Substitutions in an antibody Fv modelled against a bacterial cold-shock protein

The target was a bacterial cold-shock protein, from a family of small proteins that bind single-stranded nucleic acids. The site was an aromatic face of its beta sheet and the surrounding polar loops.

Target sequence: MSKGTVKWFNNQKGYGFICDEEGNDLFVHYSGIVSEMEYKTLKEGAEVEYEVSEGDKGPQAVNVKAV

Starting Fv: VH: QVQLKESGPGLVAPSQSLSITCTVSGFSLTDAYIHWVRQPPGKGLEWLGIIDIEGVKAYDSALMSRLSISKDNSKSQVFLKMNSLQSTDTAMYYCASEQAERGKVHVYWGQGTLVTVSA VL: DVLMTQTPLSLPVSLGDQASISCRSSQILQDSNGGTYLEWYLQKPGQSPKLLIYKVSTRASGVPDRFSGSGSGTDFTLKISGVEAEDLGVYYCFQMIQLSGTFGGGTQLEIK

Predicted complex (target, then binder):
């Protein structure tokens, strides 16, 4: 599990970015968020744990959860 | 190279339906949000709707009863259909791709296709 | 729907001047996650629009630093320091709160 901070997450469109500990931005889609709540979202500035998944457009964050 | 190209009927009679195809290249529709926007001649931009990476759609509230957006990811095509055309639907119609990559947002526009609704 | 009001409708400037364009929304554009997703577009004569600014103040790739965006709540501003001839065109603000997109009415930038 990697750690990072939510840079921003557009609640309307369901995507945003997580800034990793090295300052790189990782794409996150709402489908990659782990939440027991029906509505999957992230607060700007929240600390998160996540896994990196390699996709066609490069790495993205999956299994993202707030810590 | 990202490209979008709209293809539409040009001239349409009132009360008929409009179908426009946006053909994309240089990216996958599974990685992009696609907007439809129109611009009546000499006037401003009007947003029509959006289709997300998973095919979820939203439309302008005033037009939603007449609009349908769909896509075929395997053919790299996005479709706009509008029913019950009136002369006020005469406009340049654009598709635009919203893509997020490496912390940045990019929006790429097609050149537009003119649709004229004339009796 | 959210109404977006731009002022002025027409903005004549001399080359090298600063230009300022206002966009006002009928409701607060901050979403429940704390972000504000207000955008600015430029449409040059005979061309498709191009994204200039997103998230109020973030310049899109390739946009010169003479363009800056600011604002919060319902009041937003695009500033152009040192206007150049290539900046001619119509500027639009855009928002998408509640997945309902709205453009402002446009501001035509004219070089005197």
């Amino acid at each position: 599990m990697s750690k990072g901070t939510v840079k921003w997450f557009n609640n309307q469109k369901g995507y945003g970015f997580i800034c990793d500990e090295e300052g790189n931005d990782l794409f996150v889609h709402y489908s990659g968020i782990v939440s027991e709540m029906e509505y999957k979202t992230l607060k700007e500035g929240a600390e998160v744990e996540y896994e990196v998944s390699e996709g066609d457009k490069g790495p993205q964050a999956v299994n993202v959860k707030a810590v | 190279q990202v490209q979008l190209k709209e293809s539409g009927p040009g001239l349409v009679a009132p009360s008929q339906s409009l179908s426009i195809t946006c053909t994309v290249s240089g990216f996958s529709l599974t990685d992009a949000y696609i907007h439809w926007v129109r611009q009546p001649p000499g006037k401003g931009l009007e947003w029509l709707g959006i289709i997300d990476i998973e095919g979820v759609k939203a439309y302008d509230s005033a037009l939603m009863s007449r609009l349908s957006i769909s896509k075929d990811n395997s053919k790299s095509q996005v479709f706009l259909k509008m029913n019950s055309l009136q002369s006020t639907d005469t406009a340049m119609y654009y598709c635009a791709s919203e893509q997020a990559e490496r912390g940045k947002v990019h929006v790429y526009w097609g050149q537009g296709t003119l649709v004229t609704v004339s009796a | 729907d959210v109404l977006m009001t731009q002022t002025p409708l027409s903005l004549p400037v001399s080359l090298g001047d600063q230009a300022s364009i206002s966009c006002r929304s009928s409701q607060i554009l901050q979403d429940s996650n704390g972000g504000t997703y207000l955008e600015w577009y430029l449409q040059k004569p005979g061309q498709s629009p191009k994204l200039l600014i997103y998230k109020v103040s973030t310049r899109a790739s390739g946009v010169p630093d003479r363009f800056s965006g600011s604002g919060s709540g319902t009041d937003f501003t695009l500033k152009i320091s040192g206007v150049e001839a290539e900046d001619l065109g119509v500027y639009y603000c855009f928002q998408m709160i509640q997945l309902s997109g709205t453009f402002g009415g446009g501001t035509q930038l004219e070089i005197k």

All structures and binding outcomes were computed rather than measured. Numbering ran sequentially along each chain, not by an antibody scheme. Fv residues are marked heavy or light, and unmarked residues are the target's.

Initially, heavy CDR-H3 covered target W8, Y15, F17 and F27, while the light chain met the stretch from W8 to K13. Each mutant was built on and compared with the template, the best design up to that point.

(1) Heavy Q99->E and heavy A100->T altered CDR-H3, where the glutamine hydrogen-bonded to target K57 and the alanine lay against Y15, F17 and F27. The pair was flagged as probably binding more loosely than the template. The glutamate formed a salt bridge with K57 and the threonine kept the aromatic contacts, so the contacts did not explain the loss.

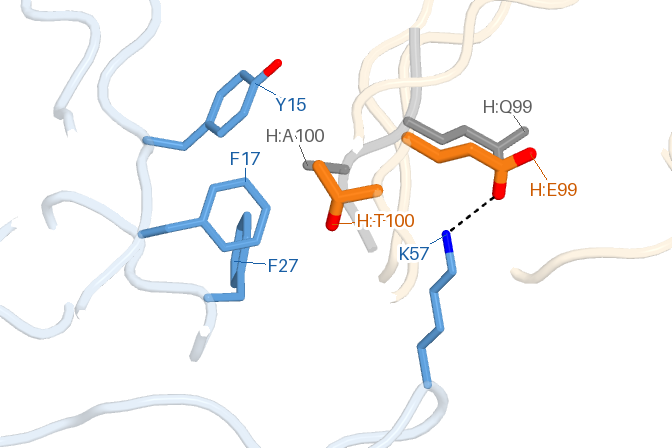
Heavy Q99->E and heavy A100->T beside target Y15, F17, F27 and K57, with old side chains gray, new ones orange and target residues blue. Dashes in these pictures mark polar contacts in a single prediction; some don't hold up in repeat predictions, and the text doesn't count them.

(2) Heavy A100->E replaced the same alanine, and light L99->P replaced a CDR-L3 leucine resting on target Q12. The pair hurt predicted binding badly. No reliable complex emerged. A carboxylate would be costly to bury among aromatic rings, although proline could also have distorted CDR-L3.

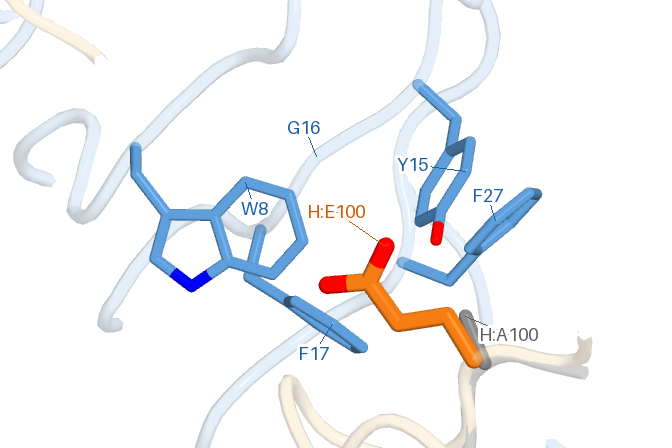
Heavy A100->E overlaid on the template's pose, with target W8, Y15, G16, F17 and F27.

(3) Heavy I53->V shortened a CDR-H2 residue touching target H29, and light S32->N replaced a CDR-L1 serine hydrogen-bonded to N11 and, through its backbone, K43. With both in place, predicted binding fell. Valine still reached H29, but asparagine only grazed N11 and K43. Either the lost bonds or the smaller hydrophobic side chain could have been responsible.

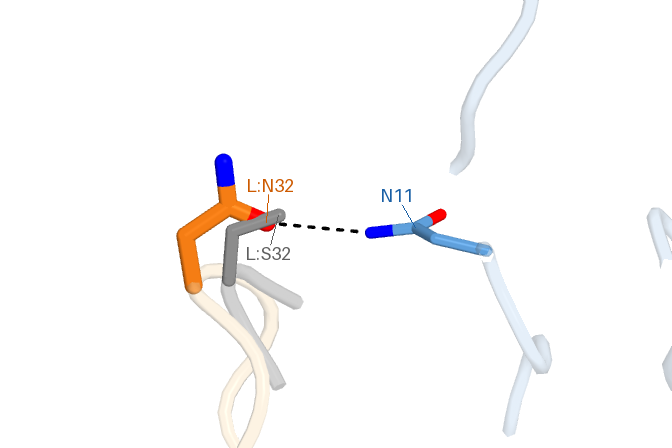
Light S32->N beside target N11.

(4) Heavy Q99->G removed the side chain bonded to target K57, and heavy G103->Q enlarged a CDR-H3 glycine that skirted K7, F17 and D25. The predicted outcome was a large loss of binding. The Fv could not be placed reliably. Moving a glycine may have reshaped the loop covering the aromatic face.

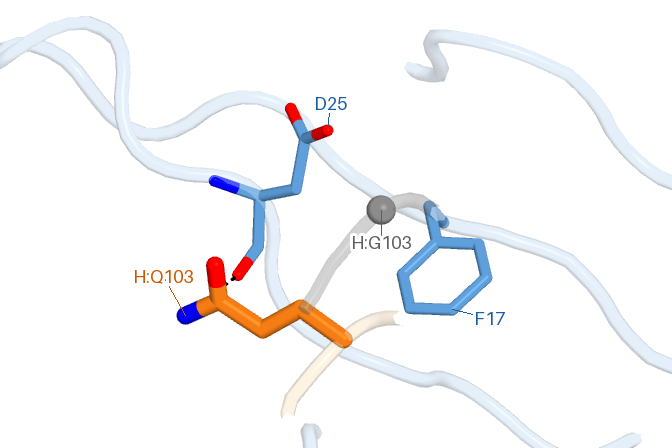
Heavy G103->Q with target F17 and D25.

(5) Heavy A100->D revisited the alanine on the aromatic face, alongside light I97->V at a CDR-L3 residue marginally touching target Q12. This variant was predicted to perform far worse than the template. Its pose was uncertain. Both acids at heavy 100 had now accompanied large losses, suggesting that these rings disfavored a charged neighbor.

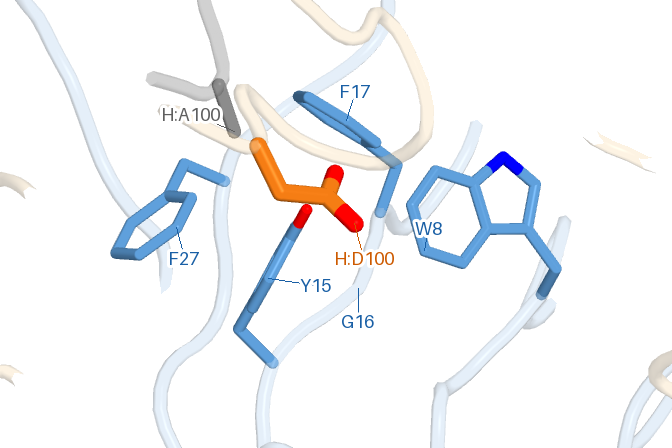
Heavy A100->D overlaid on the template's pose, with target W8, Y15, G16, F17 and F27.

(6) Heavy Y33->F altered a CDR-H1 tyrosine that touched target K13 and Y15 and hydrogen-bonded to the K13 backbone. Light S32->N again replaced the serine bonded to N11 and K43. Together they were predicted to be binding-neutral. Phenylalanine retained only Y15, and asparagine again made little contact. The tyrosine hydroxyl and serine bonds therefore appeared dispensable, unless opposing effects cancelled.

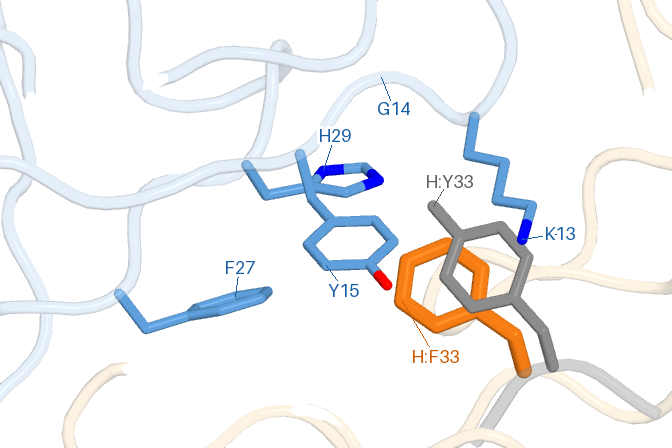
Heavy Y33->F with target K13, G14, Y15, F27 and H29.

(7) Heavy D52->E lengthened a CDR-H2 residue lacking stable target contact, and light L99->G removed the leucine resting on target Q12. The pair was flagged as probably binding more tightly and became the template. The glutamate hydrogen-bonded to H29 and Y30 and lay against Y30, presumably owing to its longer reach. The backbones of light G99 and light I97 now bonded to Q12 in place of light Q98, suggesting that CDR-L3 had resettled.

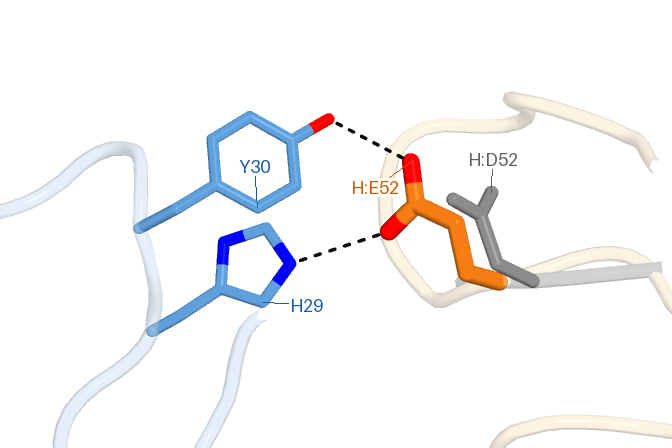
Heavy D52->E beside target H29 and Y30.

(8) Heavy I53->L changed a residue now against target F27, light G35->R enlarged a CDR-L1 glycine near E44, and light G99->L replaced the glycine bonded to Q12. The combination severely hurt predicted binding. No dependable pose was found. The starting Fv had accommodated leucine at light 99, so arginine crowding or altered branching at heavy 53 seemed likelier causes.

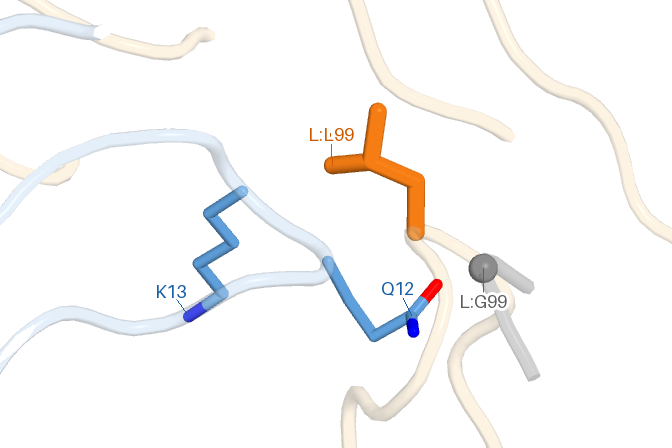
Light G99->L overlaid on the template's pose, with target Q12 and K13.

(9) Light D31->Y and light Y37->T altered CDR-L1. The aspartate had bonded to the target N11 backbone, while the tyrosine touched W8 and N10 and bonded to the F9 backbone. With both substitutions, predicted binding dropped sharply. The complex was poorly defined. Threonine probably could not replace a ring against W8, and the new tyrosine may have crowded N11.

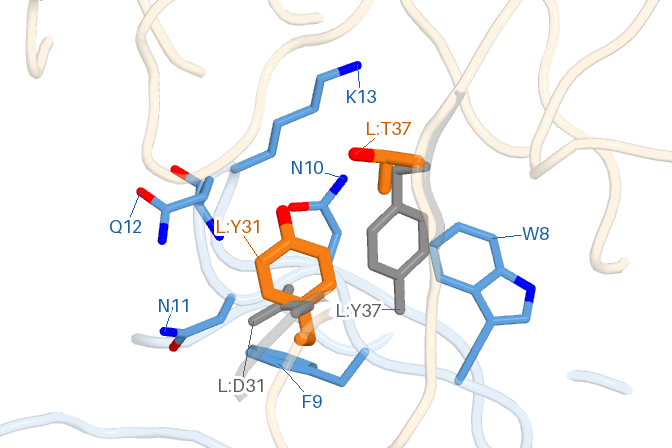
Light D31->Y and light Y37->T overlaid on the template's pose, with target W8 through K13.

(10) Light K55->F replaced a CDR-L2 lysine lying against target W8, and light I97->Y enlarged a residue whose backbone bonded to Q12. The computed outcome was a major loss of binding. No trustworthy pose resulted. Rigid rings may have fitted poorly where aliphatic side chains had sat.

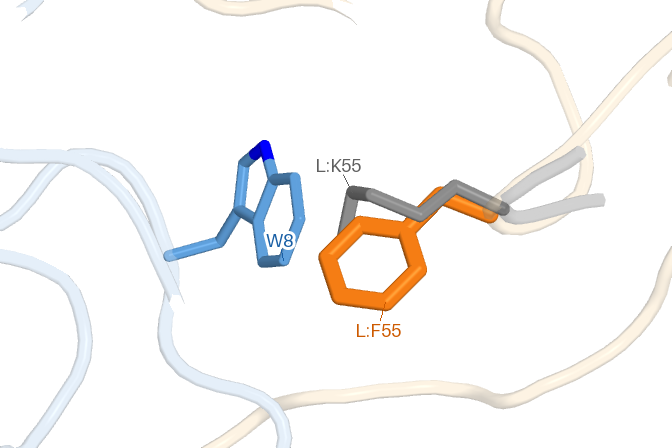
Light K55->F beside target W8.

(11) Heavy E52->D shortened the glutamate bonded to target H29 and Y30, and light G99->W replaced the glycine bonded to Q12. The variant was predicted to perform worse than the template. Aspartate scarcely reached H29 or Y30, while tryptophan lay against Q12 and K13 and the backbone bond to Q12 returned to light Q98. The added surface apparently did not compensate for undoing the arrangement of mutant 7.

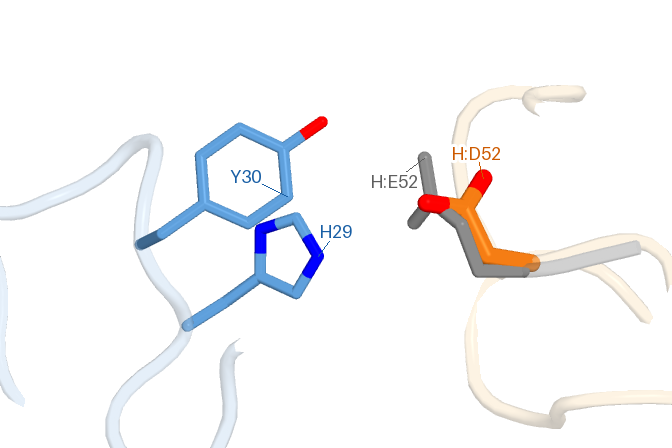
Heavy E52->D beside target H29 and Y30.

(12) Heavy D31->S changed a CDR-H1 residue touching target K57, and light Y37->F removed the hydroxyl bonded to the F9 backbone. The pair helped predicted binding and was carried forward. Serine still touched K57, and phenylalanine contacted W8, F9 and N10. Light N33 lost its own bond to F9 but settled against L42. The ring at light 37 seemed to matter more than its hydroxyl, though the contacts did not clearly explain the gain.

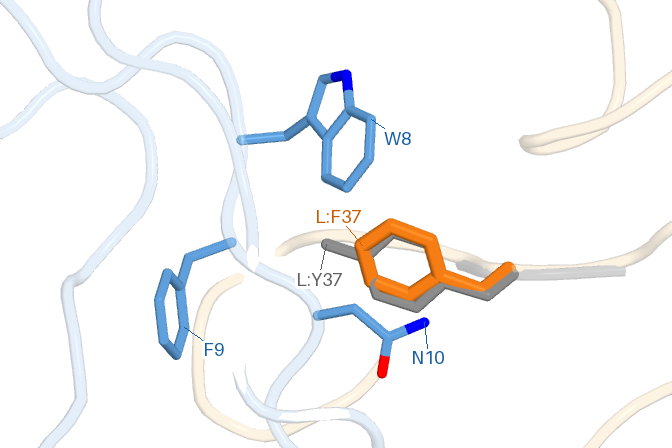
Light Y37->F with target W8, F9 and N10.

(13) Heavy E101->A and heavy V105->L changed CDR-H3 residues touching target K57 and W8, respectively, and light G99->E replaced the glycine bonded to Q12. The mutant was flagged as probably binding much more loosely. Alanine only brushed F17, leucine moved to Y15, and glutamate hardly met Q12. Heavy E52 also lost its bonds to H29 and Y30, suggesting a wider shift of the interface.

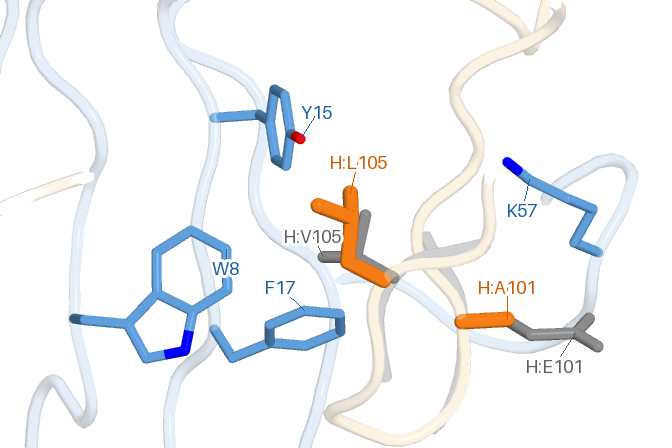
Heavy V105->L and heavy E101->A with target W8, Y15, F17 and K57.

(14) Heavy Y33->K replaced the tyrosine contacting target K13, Y15 and now H29. Light G35->A altered the glycine near E44, and light I97->D the residue bonded through its backbone to Q12. Together they greatly hurt predicted binding. The pose was unresolved. Lysine lacked a ring for Y15 and might have repelled K13, but the light substitutions could also have contributed.

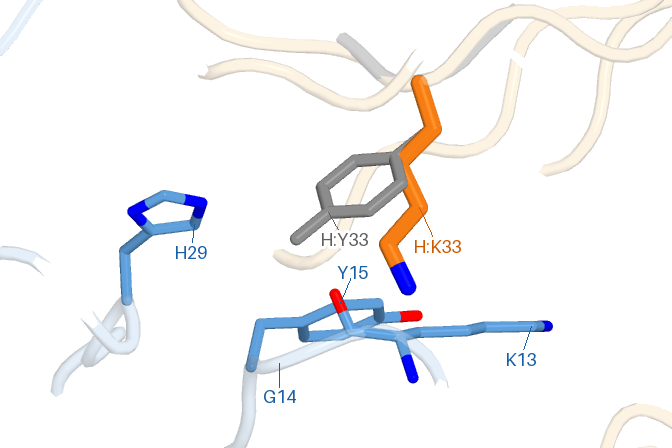
Heavy Y33->K overlaid on the template's pose, with target K13, G14, Y15 and H29.

(15) Heavy Y33->F removed the hydroxyl bonded to target H29 and the K13 backbone, heavy E101->Y replaced the glutamate against K57, and light D31->Q lengthened the residue bonded to the N11 backbone. With all three in place, predicted binding rose, and the mutant became the template. Phenylalanine kept Y15, tyrosine lay against K57, and glutamine retained the N11 bond while adding one to N10. Heavy S31 reached D56 and heavy E54 bonded to target S31, although heavy E52 lost Y30. The glutamine's reach and the tyrosine's broad face plausibly helped, but neither was tested alone.

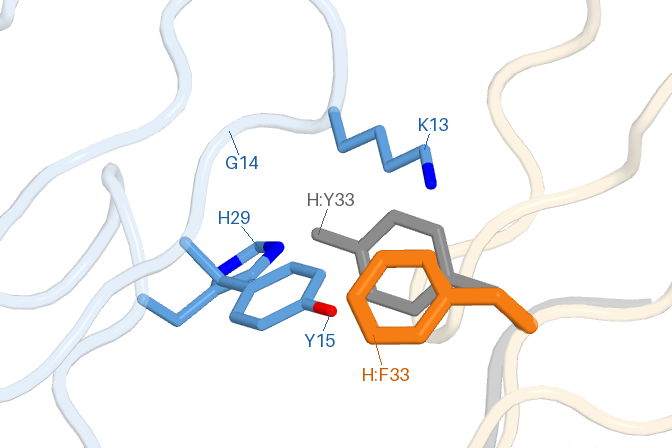
Heavy Y33->F with target K13, G14, Y15 and H29.

(16) In CDR-H2, heavy E54->L replaced the glutamate touching target H29 and bonded to target S31, and heavy A58->K extended a residue without stable target contact. The predicted outcome was no real change in binding, and the template stood. Leucine kept H29 and lysine bonded to the Q12 backbone, but bonds to target S31, D56 and H29 disappeared. Gains and losses may have balanced.

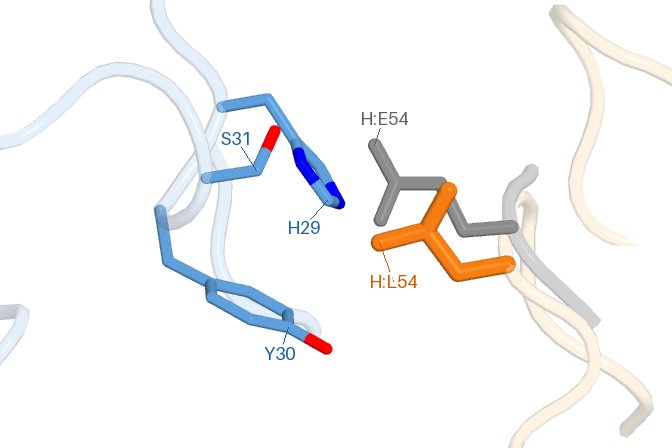
Heavy E54->L with target H29, Y30 and S31.

Mutant 15 was the best design overall, with a confidently modelled interface and far better predicted binding than the starting Fv. It carried heavy D31->S, Y33->F, D52->E and E101->Y, and light D31->Q, Y37->F and L99->G.

Final Fv: VH: QVQLKESGPGLVAPSQSLSITCTVSGFSLTSAFIHWVRQPPGKGLEWLGIIEIEGVKAYDSALMSRLSISKDNSKSQVFLKMNSLQSTDTAMYYCASEQAYRGKVHVYWGQGTLVTVSA VL: DVLMTQTPLSLPVSLGDQASISCRSSQILQQSNGGTFLEWYLQKPGQSPKLLIYKVSTRASGVPDRFSGSGSGTDFTLKISGVEAEDLGVYYCFQMIQGSGTFGGGTQLEIK

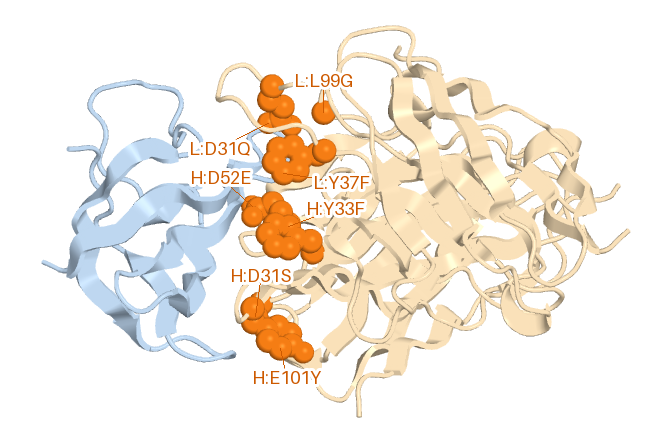
The final complex, with the target pale blue, the Fv pale orange and side chains differing from the start as orange spheres.

The predictions favored nonpolar cover for the target's aromatic face: a small, uncharged residue at heavy 100 against Y15, F17 and F27, a ring at heavy 33 against Y15, and a ring at light 37 joining heavy V105 and light K55 around W8. Neither ring needed a hydroxyl.

Around that face, they favored polar groups with sufficient reach: glutamate at heavy 52 for H29, glutamine at light 31 for N10 and N11, and heavy Q99 with heavy Y101 for K57. Glycine at light 99 suited backbone bonding to Q12. Light N33 bonded to the target's loops, and heavy E98 and light E39 paired with K13, though these three were never varied.

The predictions disfavored mutants with acids at heavy 100, no ring at heavy 33 or light 37, or side chains replacing the glycines at heavy 103, light 35 and light 99. Because every mutant combined substitutions, these preferences remained inferences about individual positions.